# Designing a minibinder against a PemK-like, MazF-like toxin

The target is a PemK-like, MazF-like toxin of a type II toxin-antitoxin system from Salimicrobium.

Target sequence: MQVGHLYELLFPYEEKQGGSRRPVFILAVNTEQHNALGLKITHSGPTYNHPYRYRVQDWSHANLDEGSHIQYDRYKRYDNQTLRSRGVLSERDYREIARLFTRYHLL

Starting minibinder: MEYSKYMKALNRNAERLSEVHHRSPDPEEAKRDVKRLMRKLLREQLGEEPPEGELDKIYEQFMDNMEIRYMLFGVQ

Every structure and binding outcome here comes from computation rather than experiment.

## The contact face of helix 3

In the variant with K31R, Q61F, D64S and M71Y, the predicted interaction is greatly weakened. In the starting design, binder Q61 and D64 hydrogen-bond to target Y75, D64 pairs with target R77, and M71 lies against target A28, V29, N30, A36 and L37. Binder K31 makes no lasting contact. Phenylalanine cannot keep the hydrogen bond and tyrosine may crowd the methionine site, but the variant has no reliable placement to check this against. The starting design remains the running best.

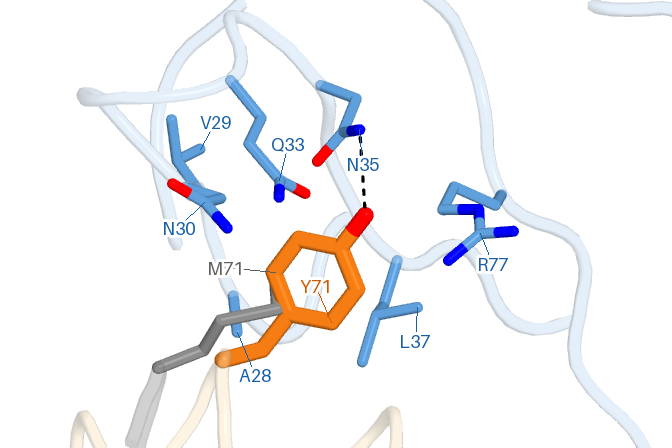
M71Y near target A28, V29, N30 and L37, with the old side chain gray, the new one orange and target residues blue. Throughout, dashed lines are the polar contacts of just the one model drawn; a bond that most other predictions lack is treated as absent in the text.

With N65D and E67G, predicted binding moves sharply downward. Binder N65 normally hydrogen-bonds to the backbone of target H105, while E67 reaches target N30 and R77. The new complex is too uncertain to read. Aspartate lacks asparagine's hydrogen-bond donor, and glycine tends to loosen a helix, so either could contribute.

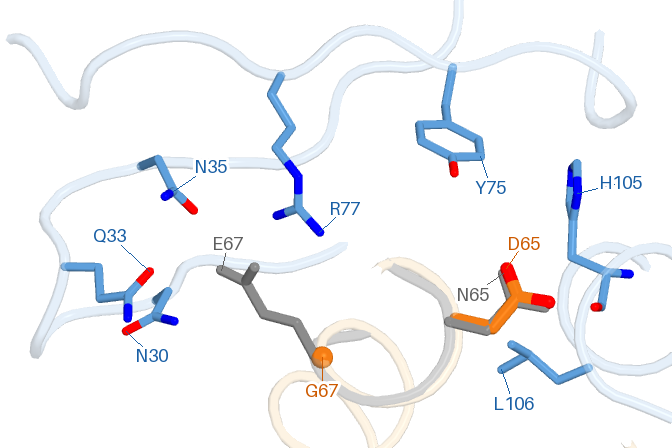
N65D and E67G with target N30, R77, H105 and L106.

## Helix 1 and the target's C-terminal end

As for N11S and L72M, the binder is predicted to bind much worse. N11, on binder helix 1, hydrogen-bonds to the backbone of target H105 and touches L106 and L107. The shorter serine holds none of these. At binder position 72, methionine keeps leucine's contacts with target L27 and F101 but trades A28 for A98. The lost helix 1 anchor is a plausible cause, though the shifted hydrophobic contact may also matter.

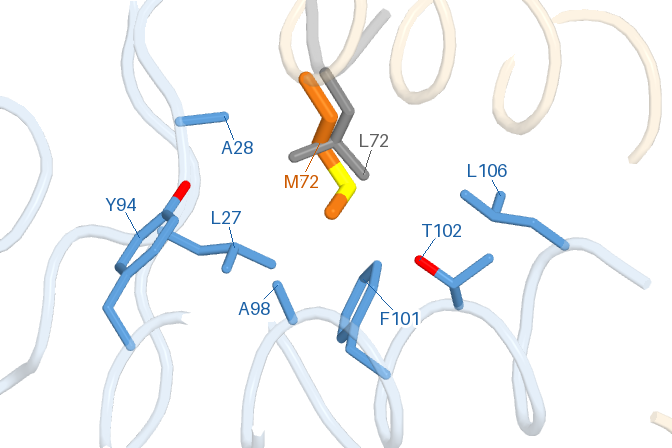
L72M among target L27, A28, A98 and F101.

Within the binder, N11V, D64E, N65M and Y70K together greatly decrease predicted affinity. No dependable binding geometry emerges. Valine and methionine cannot reproduce the asparagines' hydrogen bonds to the target H105 backbone, and lysine displaces the tyrosine that bonds to target E32. Glutamate retains the negative charge facing target R77, but its own effect cannot be separated out.

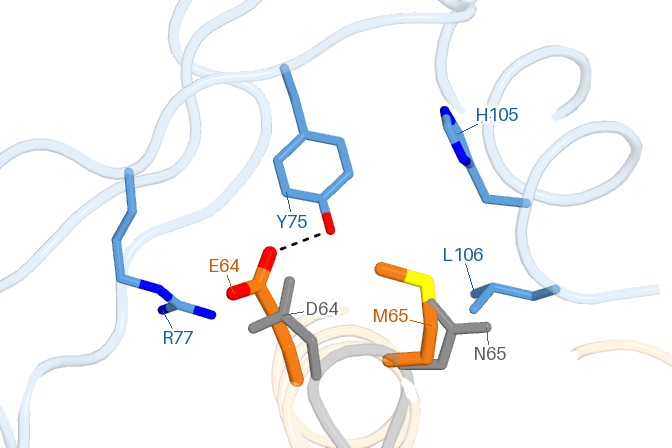
N65M and D64E beside target Y75, R77, H105 and L106.

## The hydrophobic center and its border

In the I68L and M71L variant, the modelled interaction is much weaker. Binder L68 touches the same target residues as isoleucine: L37, Y75, F101 and L106. L71, however, keeps only target N30, losing A28, V29, A36 and L37, and binder N11 slips off target L107. This suggests that hydrophobicity alone is not enough at position 71, where methionine's long, flexible chain can follow the target's strands.

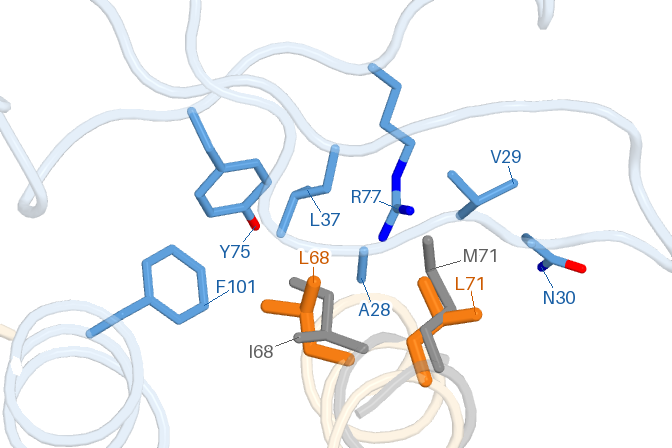
I68L and M71L with target A28, V29, N30, L37, Y75 and F101.

For K8D, Q61H, R69K and L72F, the direction of predicted binding is steeply downward. Binder K8 only grazes target L107, whereas Q61 bonds to target Y75, R69 bonds to the backbone of target L106, and L72 sits against target L27, A28 and F101. Lysine may not match arginine's reach, and phenylalanine may be too bulky, but the variant's position on the target is unresolved.

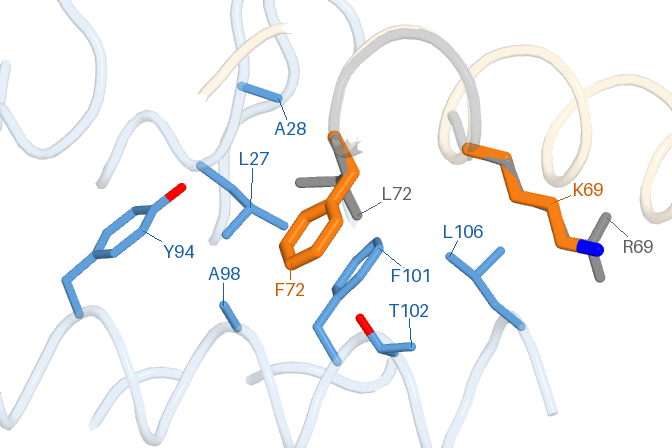
L72F and R69K near target L27, A28, F101 and L106.

With Q61M and N65M, the binder ends up binding far worse in the prediction. Both original amides form hydrogen bonds, one to target Y75 and the other to the target H105 backbone. Methionine is a poor substitute for an amide in that role, which may be why the model finds no convincing fit.

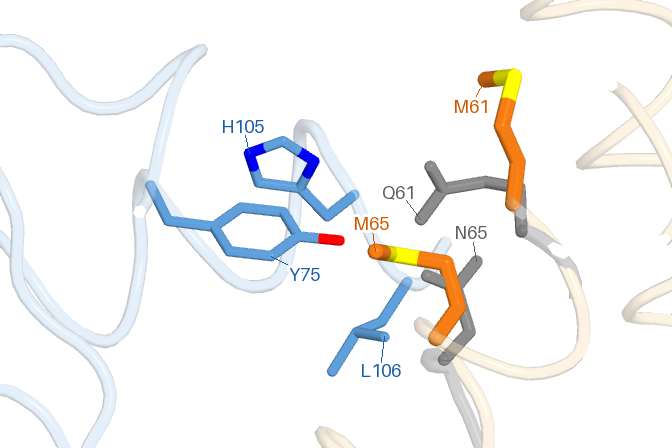
N65M and Q61M beside target Y75, H105 and L106.

The I68D and Y70R replacements greatly reduce the binder's expected affinity. Binder I68 nestles among target L37, Y75, F101 and L106, where burying a charged aspartate is probably costly. Arginine could in principle pair with target E32, as Y70 does through a hydrogen bond, but the complex is too poorly defined to show it.

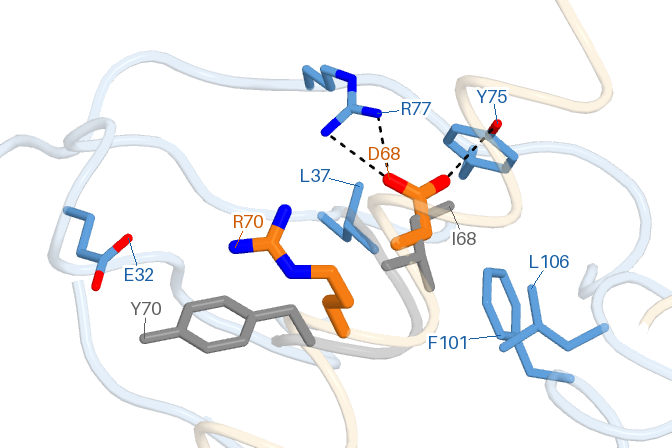
I68D and Y70R with target E32, L37, Y75, F101 and L106.

## Along helix 3, from the target's Y75 to T102

In the variant carrying N65H, E67D, Y70W and F73D, the predicted interaction is weakened, though less severely. Binder H65 preserves the bond to the target H105 backbone, and D67 still bonds to target N30 and pairs with R77, although it no longer lies against that arginine. W70 touches target N30 and E32 but lacks tyrosine's hydrogen bond, and D73 leaves target T102.

Elsewhere, binder Q61 loses its bond to target Y75, while binder V75 gains contact with target V3 and Y94. The losses appear to outweigh the gains, so the starting design stays the running best.

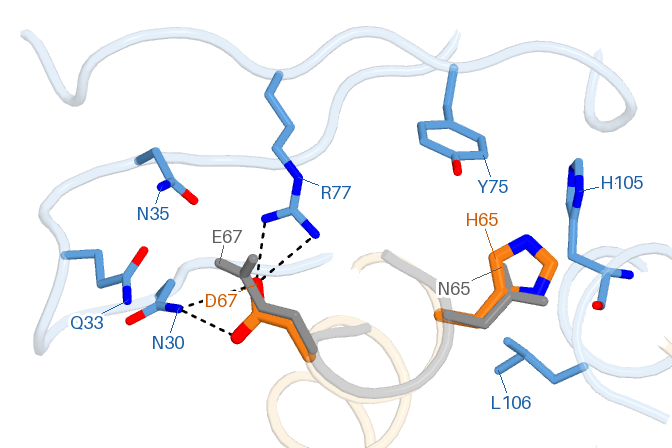
E67D and N65H with target N30, R77, H105 and L106.

Q61Y and L72E send predicted binding far downward. Tyrosine puts a large ring where binder Q61 bonds to target Y75. Glutamate brings a charge to the nonpolar patch of target L27, A28 and F101 that leucine covers. That mismatch is a likely contributor, though no trustworthy complex is available to confirm it.

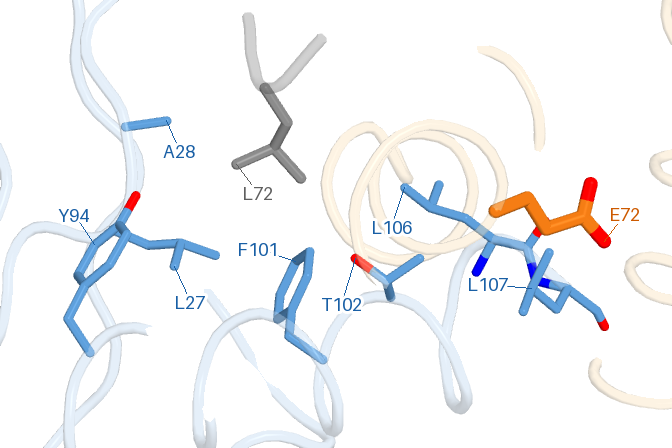
L72E near target L27, A28 and F101, with the variant laid onto the earlier design's pose.

As for Q61H and F73K, the binder is expected to bind much worse. Binder H61 merely brushes target Y75 instead of hydrogen-bonding to it, and K73 gives up phenylalanine's contact with target T102. Binder Y70 also loses its bond to target E32. Binder V75 again reaches target Y94, but this apparently cannot make up for a looser interface border.

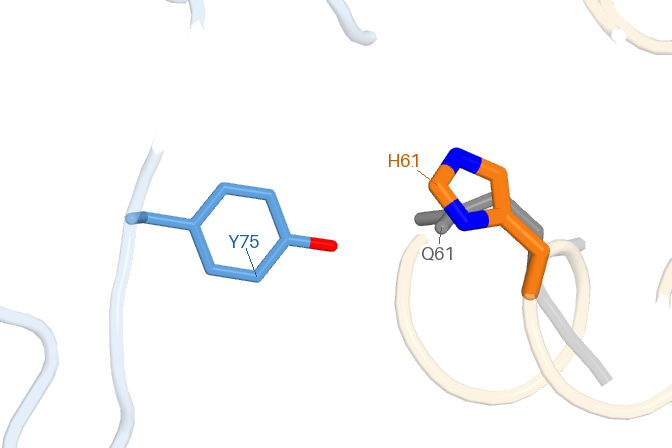
Q61H beside target Y75.

Within the binder, N11I and M71F cause a large drop in predicted affinity. Isoleucine's side chain cannot bond to the target H105 backbone, and a rigid phenylalanine may fit poorly where methionine stretches across target A28 to N30. Both explanations are inferences, since the variant's docking is uncertain.

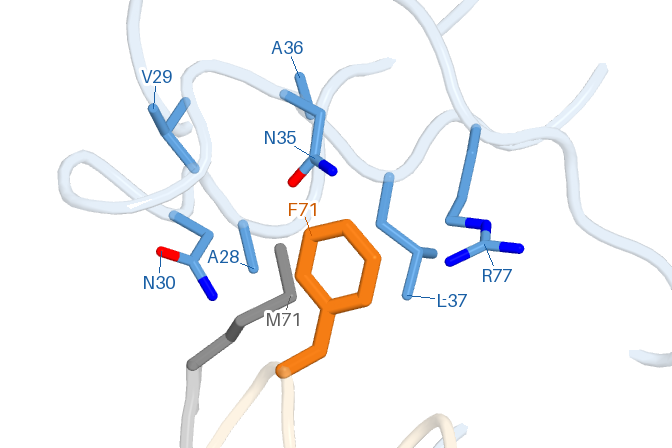
M71F against target A28, V29, N30, A36 and L37.

In the variant with N11S, I68L, M71E and F73V, the computed interaction is greatly weakened. The model cannot settle on a placement. Serine again shortens the binder side chain that reaches target H105, glutamate puts a charge by target A28 and L37, and valine offers less surface to target T102. Leucine at binder position 68 kept its contacts earlier, but has no isolated test.

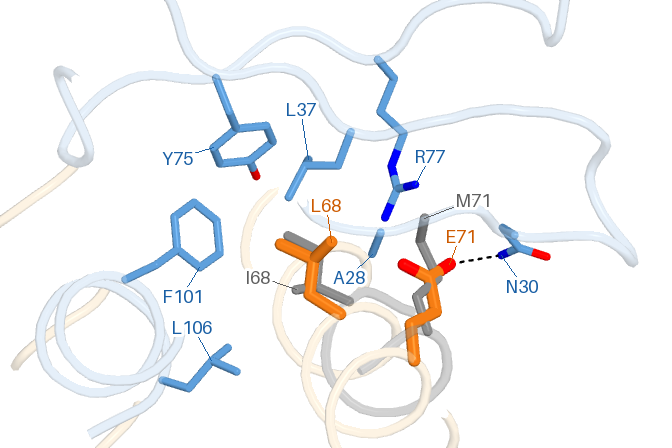
M71E and I68L with target A28, N30, L37, Y75 and F101.

For K8R, E67N, R69Y and F73P, predicted binding falls steeply. These replacements alter the binder's faint contact with target L107, its charge pair with R77, its bond to the L106 backbone and its contact with T102, respectively. Proline may also distort the end of helix 3. With no credible bound arrangement, the cause remains open, and the starting design is still the running best.

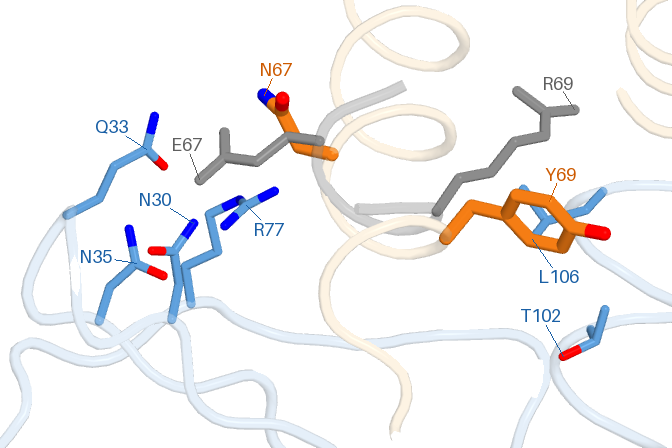
E67N and R69Y near target N30, R77, T102 and L106.

## Around the target's Y75 and R77

With S4R and D64E, the binder ends up with better predicted binding. On binder helix 1, S4 has no persistent contact, while the longer arginine rests against target Y104. Binder E64 keeps aspartate's hydrogen bond to target Y75 and salt bridge with R77, and now also lies against the Y75 side chain.

Both replacements seem to add contact without sacrificing any, so neither takes sole credit. The earlier poor result with D64E probably reflects its companion replacements. This variant becomes the running best.

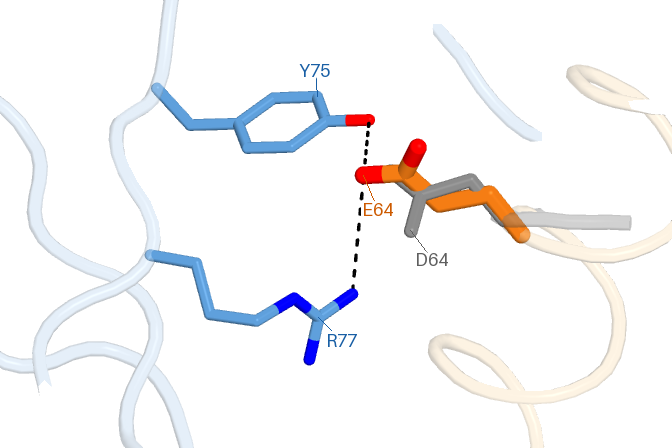
D64E with target Y75 and R77.

Added to that design, Y3F, D33E, E49V and E67S increase the binder's predicted affinity. Binder positions 3, 33 and 49 stay clear of lasting target contact before and after. At position 67, glutamate's bond to target N30 and salt bridge with R77 give way to a serine hydrogen bond to R77. The contacts do not explain the gain, but they suggest that a negative charge here is dispensable. All these replacements are carried forward.

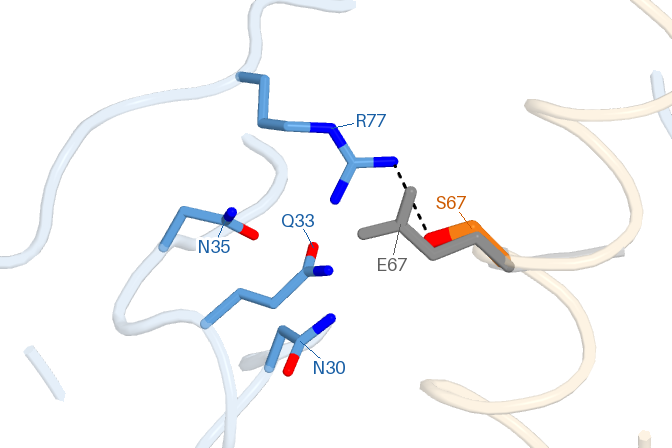
E67S near target N30 and R77.

## The whole interface

The best design combines Y3F, S4R, D33E, E49V, D64E and E67S. It is predicted to bind far better than the starting design, with a confidently modelled interface in which binder R4 also hydrogen-bonds to target Y52.

Final minibinder: MEFRKYMKALNRNAERLSEVHHRSPDPEEAKREVKRLMRKLLREQLGEVPPEGELDKIYEQFMENMSIRYMLFGVQ

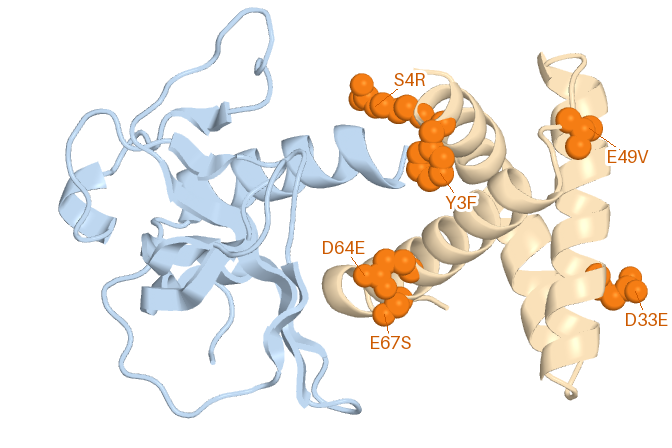
The final complex, with the target pale blue, the binder pale orange and side chains that differ from the start as orange spheres.

The predictions favor a closely fitted hydrophobic center on binder helix 3: I68 against target L37, Y75, F101 and L106, flexible M71 along target A28 to N30, and L72 against target L27, A28 and F101. Binder F73 adds aromatic contact with target T102.

Around this center, they favor hydrogen bonds. Binder N11, N65 and R69 engage the backbone of target H105 and L106, Q61 bonds to target Y75, and Y70 bonds to target E32. Long charged side chains suit binder position 64, with glutamate facing target Y75 and R77, and position 4, with arginine reaching target Y52 and Y104. A small polar serine can serve at position 67.

The predictions disfavor variants that put charges in the hydrophobic center, reshape M71 or L72, remove F73, or swap the hydrogen-bonding amides for nonpolar side chains. Because replacements always come in groups, these preferences are inferred from combinations rather than established for single residues.